The target is a putative acetyltransferase from Pseudoxanthomonas: MPTLRLYRPDDASTLADLYARSVVHYGPRAYTAVQVSAWAATATLEGTEARCIDGRHVLVAQDADGSVLGFGDMEDDGHLDFLYIAPEAEGMRLGSLLYAALEAHALHLHVPRIFVEASELSRPLFERRGFLMLGRNDLSLGGVAIHNYRMEKRLPE

The starting binder is a nanobody, numbered sequentially along its chain: EVQLVESGGGLVQPGGSLRLSCAASGFTISDYRMSWVRQAPGKGLEWIGRIYPDGSTKYNPSLKSLVTISRDNSKNTLYLQMNSLRAEDTATYYCATIGSMFRSSDGMDYWGQGTTVTVSS

This is the structural model for those sequences.
Amino acid sequence: MPTLRLYRPDDASTLADLYARSVVHYGPRAYTAVQVSAWAATATLEGTEARCIDGRHVLVAQDADGSVLGFGDMEDDGHLDFLYIAPEAEGMRLGSLLYAALEAHALHLHVPRIFVEASELSRPLFERRGFLMLGRNDLSLGGVAIHNYRMEKRLPE
Amino acid sequence: EVQLVESGGGLVQPGGSLRLSCAASGFTISDYRMSWVRQAPGKGLEWIGRIYPDGSTKYNPSLKSLVTISRDNSKNTLYLQMNSLRAEDTATYYCATIGSMFRSSDGMDYWGQGTTVTVSS
Repeated sequence: MPTLRLYRPDDASTLADLYARSVVHYGPRAYTAVQVSAWAATATLEGTEARCIDGRHVLVAQDADGSVLGFGDMEDDGHLDFLYIAPEAEGMRLGSLLYAALEAHALHLHVPRIFVEASELSRPLFERRGFLMLGRNDLSLGGVAIHNYRMEKRLPE
Repeated sequence: EVQLVESGGGLVQPGGSLRLSCAASGFTISDYRMSWVRQAPGKGLEWIGRIYPDGSTKYNPSLKSLVTISRDNSKNTLYLQMNSLRAEDTATYYCATIGSMFRSSDGMDYWGQGTTVTVSS
């Protein structure tokens, strides 16, 4: 049974690797090979570390043997930026486990909403959690056109 | 061309104060979350704080009483005021736009080259 814990500085390289492996594994289900490559290339150690240390709430899902299976975050303004699951943890419902803990943290923060930029892959999870579509977001990663969706969930006061 | 240029570093005595500047060009700083980050010699990155587009700020709790982040939108410049400096505050200080990993419309984080602060008697 995986457990959730807070990010530790020693996690940075493992999380950057997990991010890249997750994108490469799941991304082809909805994006082209060029798009997946551009997305995976954003998984730099420096960029991952900078985000994980910037005061946001970062949760890591870990197996009993110490294997890191996923991670997610919640920023102080209700922004959920990370939600990534290792390929070897597919089907373990860790996305739902992580999201539930992140929502609980957002409620504790008293933010008016949680908001995300959901890929085609993560959009169904957020729809099931009661998020509403705000619009399509067209962007460029390293010169490669790609899209995601702005979504939000209003929280009780 | 996007550029961030830090300045104002140098040698300062323990207990002293220093204000660092970050001049931005190629974008409007008030549209972005802007951060200060530092790296002491031989150490990892340490986040100092962030200013949001609406002007609100957040700080690393261990530094909160020692630092203030501000900006001057007319000069497109970010500032870091540091007080009561100690030897452990010796580091290279960076300003940065640290955006969402999958949300940035230009697809990139931008970092300055840094300015070095040495706290020594």

All structures here are modeled, and the effects on binding are estimates that no experiment has checked.

What does R103H, in the binder's CDR3 loop, do to the starting design? It is predicted to diminish binding. Arg103 lies against the target's Phe115 and forms a salt bridge with its Glu117. Histidine is shorter and mostly uncharged, so it probably cannot do both jobs, though the variant's placement is too uncertain to tell.

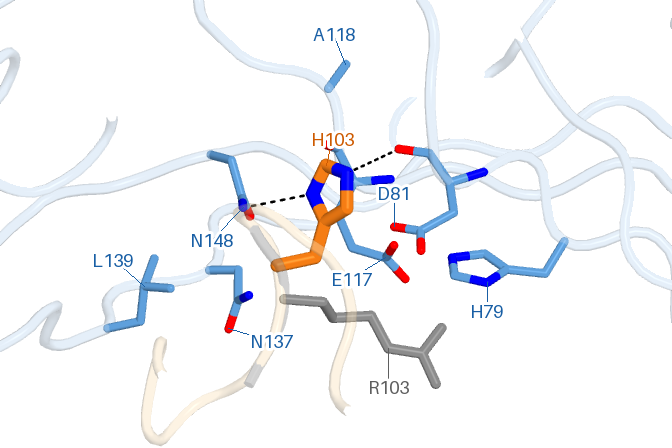
R103H, with the old side chain gray, the new one orange, and target residues including His79 and Glu117 blue. Throughout, dashed lines are the polar contacts of just the one model drawn; the text follows the consensus of the predictions, so the two can differ.

How does a valine there fare, with R103V accompanied by S104H? The variant comes out far behind in the prediction, with no reliable bound arrangement. Valine cannot replace the salt bridge to target Glu117, while Ser104 only grazes target Leu139 in the starting design. Losing the arginine is the likelier cause, but the two mutations are not separated.

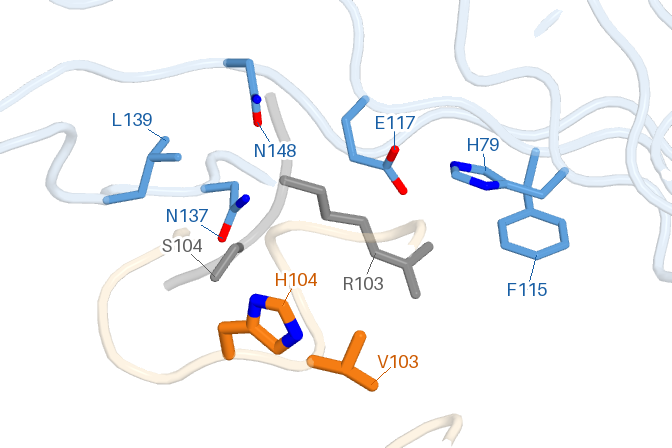
R103V and S104H laid onto the earlier pose, near target Phe115, Glu117 and Leu139.

What about R50L in CDR2 together with S100G in CDR3? This pair is predicted to diminish binding. Arg50 holds the target's Asp54 through a salt bridge and a hydrogen bond to its backbone, neither of which a leucine side chain can make. Ser100 has no consistent partner, although glycine might loosen the loop. The variant's own contacts cannot be modeled with confidence.

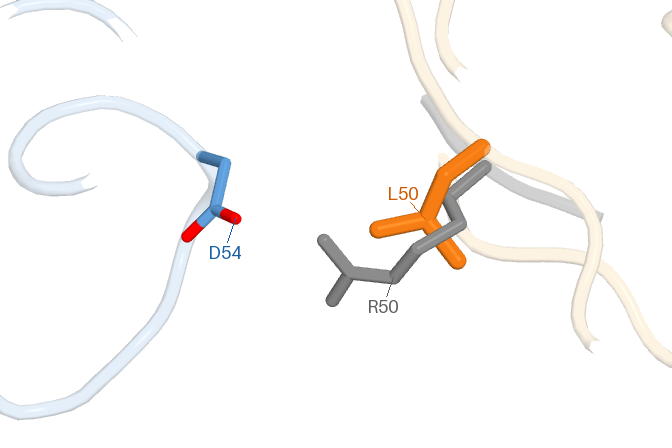
R50L beside target Asp54.

Does a small polar side chain, as in R103T, suit position 103? The variant comes out behind in the prediction, so the starting sequence remains the working design. No dependable complex emerges. Like histidine and valine, threonine lacks arginine's reach and firm positive charge, which plausibly matter beside target Phe115 and Glu117.

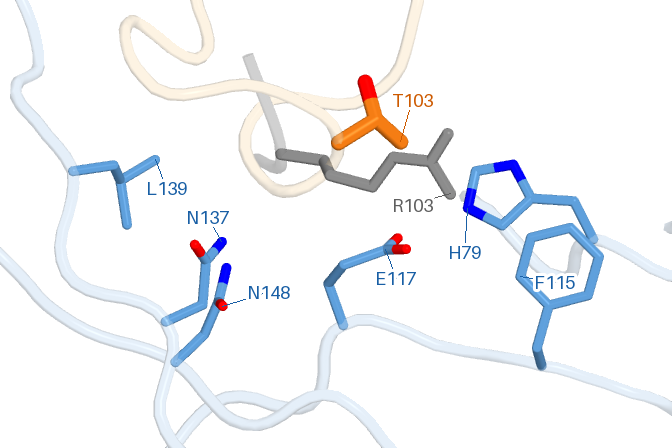
R103T near target His79, Phe115 and Glu117.

What follows from M101I and S105K, both in CDR3? They are predicted to boost binding, and both enter the working design. Met101 rests against target Arg51, and Ile101 keeps that contact while adding target Thr42. Lys105, like the serine before it, only brushes the target. Elsewhere, the binder's Phe102 gains packing against target Glu117 and Leu139, while its Arg33 loses a salt bridge to target Asp77. The stiffer, branched isoleucine may seat the loop better, but neither mutation is tested alone.

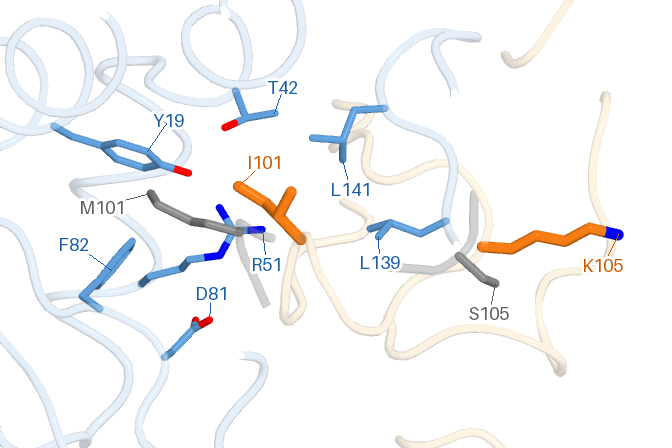
M101I and S105K with target residues including Thr42, Arg51 and Leu139.

Can asparagine stand in for the CDR2 arginine, as in R50N? The mutation is predicted to diminish binding. Asn50 preserves the hydrogen bond to the backbone of target Asp54 but loses the salt bridge, suggesting that the charge pairing contributes at this stage.

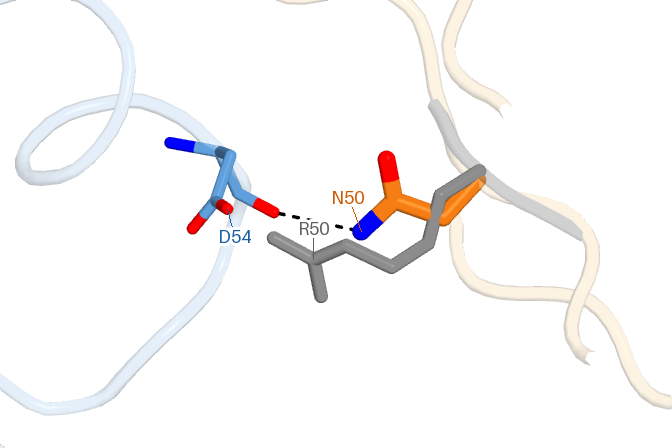
R50N beside target Asp54, with the old binder laid onto the new pose.

What does an added methyl group do in the CDR3 mutation G107A? Predicted binding is essentially unchanged, and the working design keeps glycine. Gly107 skims target Thr42, Ser140 and Leu141, whereas alanine skims only Ser140. The binder's Phe102 also slips off target Glu117, at no evident net cost.

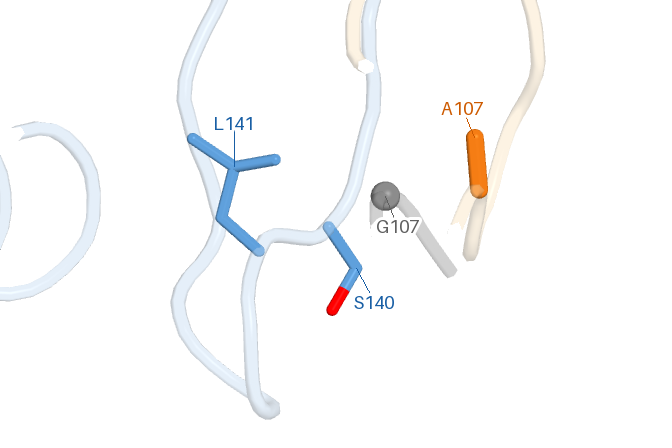
G107A near target Ser140 and Leu141.

How does the binder respond to K58N in CDR2 combined with R103V? It comes out behind in the prediction. Lys58 packs against target Asp76 and forms a salt bridge with it, where asparagine offers just a hydrogen bond. Arg103, now lying against target His79 and Glu117, gives way to a valine that reaches only Glu117. Removing two positive charges from an acidic surface probably outweighs the gains, which include a restored salt bridge from binder Arg33 to target Asp77.

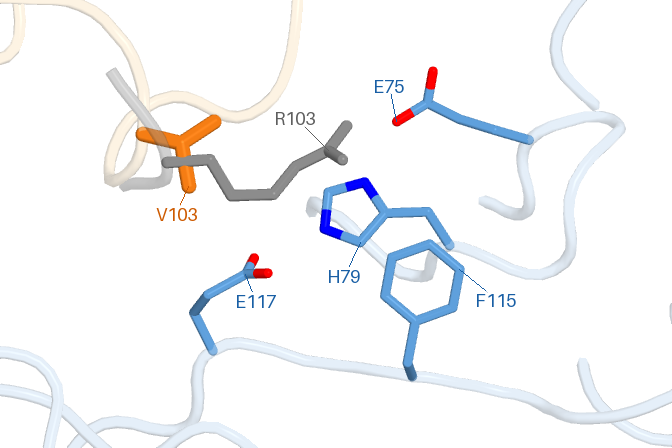
R103V among target Glu75, His79, Phe115 and Glu117.

What happens with F102M and G107V in CDR3? The variant comes out about level in the prediction and is not adopted. Phe102 nestles against target Trp39, Glu117, Leu139 and Leu141. Methionine retains the Trp39 and Leu141 contacts and adds a backbone hydrogen bond to target Asn148, while Val107 finds no lasting partner. A flexible hydrophobic side chain seems able to cover much of the ring's role.

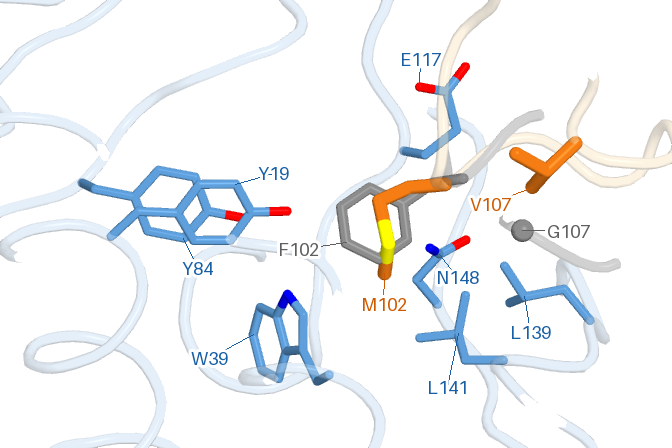
F102M and G107V with target residues including Trp39, Leu141 and Asn148.

Suppose R50S is paired with D109Y in CDR3: what is the result? Binding is predicted to diminish. Two salt bridges disappear, from Arg50 to target Asp54 and from Asp109 to target Arg51. Ser50 makes no stable contact, and Tyr109 leans on target Gly47 instead. The binder's Arg33 takes up target Asp54, apparently without making up for the combined loss.

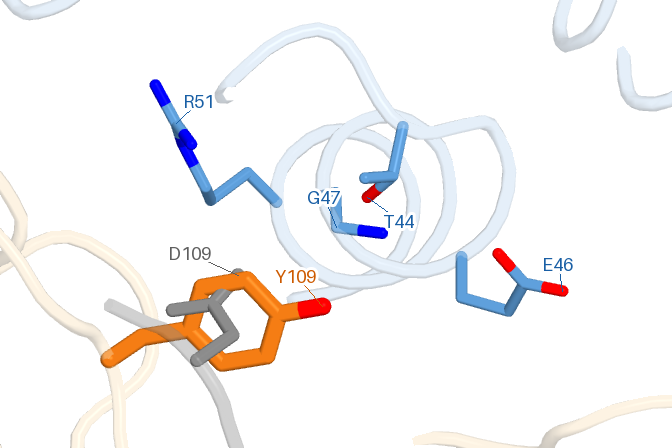
D109Y near target Gly47 and Arg51.

What is the effect of S100H with D106S, both in CDR3? Predicted binding holds steady, and the working design stays as it is. Ser100 now hydrogen-bonds to target Asp81, and histidine trades that for hydrogen bonds to target Glu75 and His79, also packing against the latter. Ser106 loses the aspartate's faint contacts around target Leu141. This looks like an even exchange of polar partners.

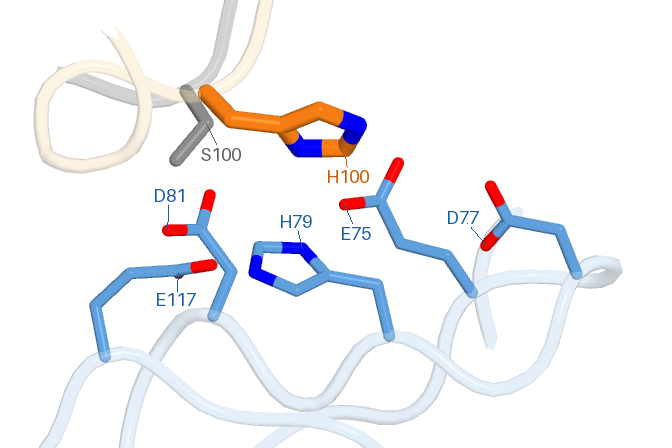
S100H among target Glu75, His79 and Asp81.

Does an aromatic ring fit at position 103, as in R103F? The mutation is predicted to diminish binding sharply. Arg103 lies along target His79 and Glu117, whereas the variant cannot be placed reliably. Since a bulky replacement fares poorly as well as smaller ones, the site probably favors a long, flexible, positively charged side chain.

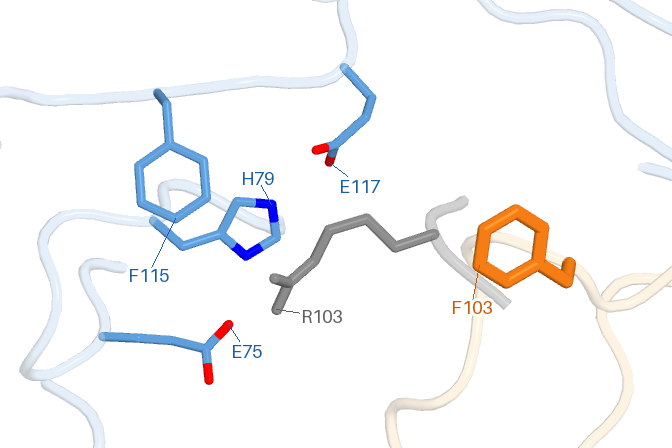
R103F laid onto the earlier pose, near target His79, Phe115 and Glu117.

What comes of Y32K in CDR1? It comes out ahead in the prediction and joins the working design. Neither tyrosine nor lysine touches the target consistently, so direct contacts do not explain the result. Elsewhere, the binder's Leu45 gains packing against target Ala50, and the backbones of its Phe102 and Lys105 gain hydrogen bonds to target Asn148 and Ser140, respectively. Phe102 also loses contact with target Glu117.

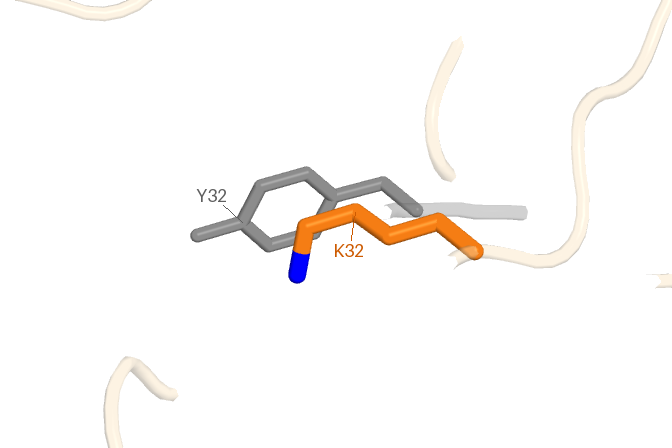
Y32K, with no target residue close enough to be drawn.

And if the CDR2 tyrosine is mutated, in Y52R? This is predicted to boost binding and is carried forward. Tyr52 has no regular partner, but arginine forms salt bridges with target Asp76 and Asp77, a charge match that likely explains the gain. The binder's Met108 also settles against target Leu141 and Gly142. Its Arg50 releases target Asp54, which pairs with binder Arg33 instead.

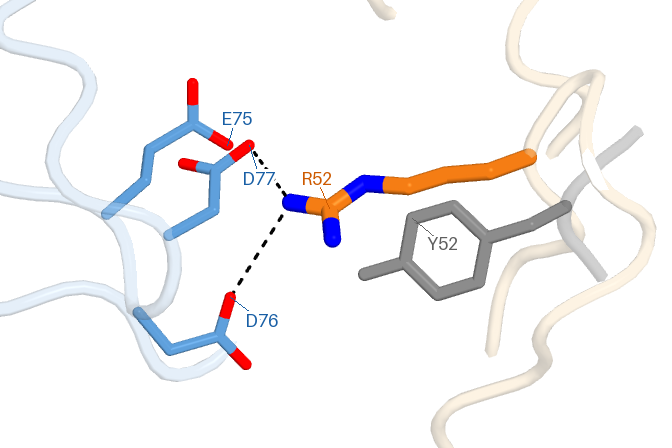
Y52R beside target Glu75, Asp76 and Asp77.

How does the CDR1 charge reversal R33D fare alongside S104Y? The variant comes out ahead in the prediction and becomes the working design. Arg33 forms salt bridges with target Asp54 and Glu75 but also sits near the target's positive Arg56. Asp33 has no persistent contact, and Tyr104, like serine, only grazes target Leu139. Binder Arg52 gains target Glu75 while giving up Asp76, and the backbone of binder Gly99 hydrogen-bonds to target Arg56. Relief of charge repulsion may help, though neither mutation can be credited separately.

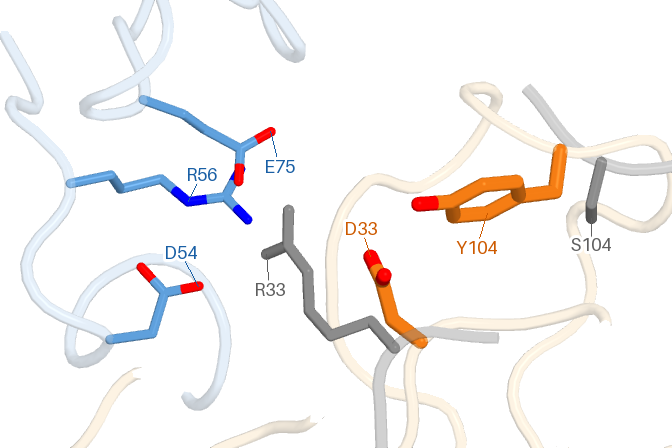
R33D and S104Y with target Asp54, Arg56 and Glu75.

What if two CDR3 side chains are shortened, through I101V and D109A? The variant falls far behind in the prediction. Ile101 by now fits among target Tyr19, Arg51, Asp81 and Phe82, with a backbone hydrogen bond to Asp81, whereas valine meets only target Thr42 and Phe82. Ala109 loses the salt bridge to target Arg51, and binder Ile98 also parts from that arginine. Losing hold of Arg51 from several sides probably contributes.

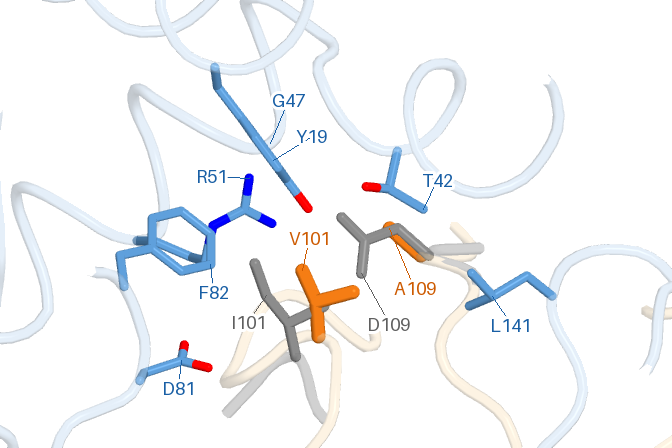
I101V and D109A with target residues including Tyr19, Arg51 and Phe82.

Where does F102P combined with D109G leave the binder? It is predicted to diminish binding greatly, and no trustworthy pose results. Proline removes the ring that lies against target Trp39, Leu139 and Leu141, and glycine cannot pair with target Arg51. Both mutations could also reshape CDR3, so their shares of the loss are unknown.

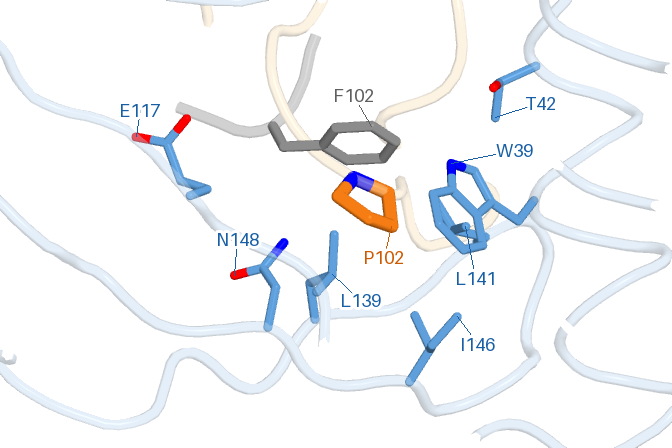
F102P laid onto the earlier pose, near target Trp39, Leu139 and Leu141.

With target Glu117 nearby, what does F102R do? It comes out behind in the prediction. Arginine hydrogen-bonds to target Tyr84 and to the backbones of target Asp81 and Glu117, but forms no salt bridge and gives up phenylalanine's packing. The new polar contacts appear to be a poor substitute for covering the target's hydrophobic Trp39, Leu139 and Leu141.

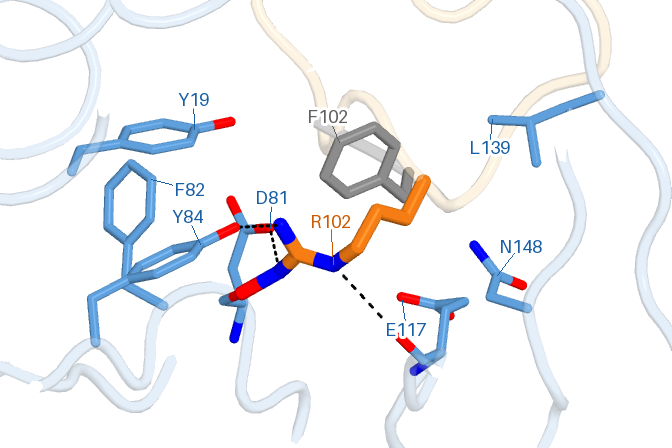
F102R among target Asp81, Tyr84, Glu117 and Leu139.

The best design overall carries Y32K, R33D, Y52R, M101I, S104Y and S105K, and comes out far ahead of the start in the prediction, with a confidently modeled interface: EVQLVESGGGLVQPGGSLRLSCAASGFTISDKDMSWVRQAPGKGLEWIGRIRPDGSTKYNPSLKSLVTISRDNSKNTLYLQMNSLRAEDTATYYCATIGSIFRYKDGMDYWGQGTTVTVSS

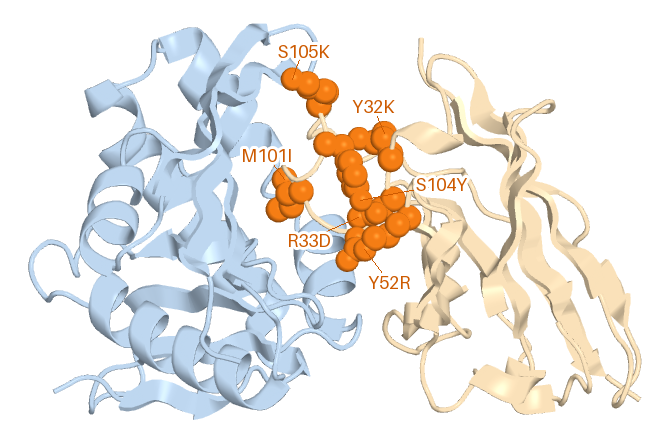
The whole final complex, with the target pale blue, the binder pale orange and the side chains that differ from the start as orange spheres.

The predictions favor a binder whose CDR3 supplies a hydrophobic center. Its Ile101 fits among target Tyr19, Arg51 and Phe82, and its Phe102 covers target Trp39, Leu139 and Leu141, with methionine apparently tolerated in place of the ring. The binder's Ile98 and Met108 extend this packing, as do its framework residues Leu45, Trp47 and Trp111, though none of these is tested by mutation.

Around that center, the predictions favor complementary charges. In the final model, binder Arg52, Lys58 and Arg103 pair with target Glu75, Asp76 and Asp77, respectively, while binder Asp109 pairs with target Arg51. Every variant lacking Asp109 falls behind, although each carries a second mutation. Arginine is also preferred at binder position 50 for as long as it engages target Asp54, whereas binder positions 100, 106 and 107 seem more forgiving.

The changes to avoid in the binder, as modeled, are replacing Arg103, putting arginine or probably proline at position 102, and shortening Ile101 while removing Asp109. Positive charge appears most useful facing the target's acidic loop from Glu75 to Asp77, and may be best kept away from the target's Arg56.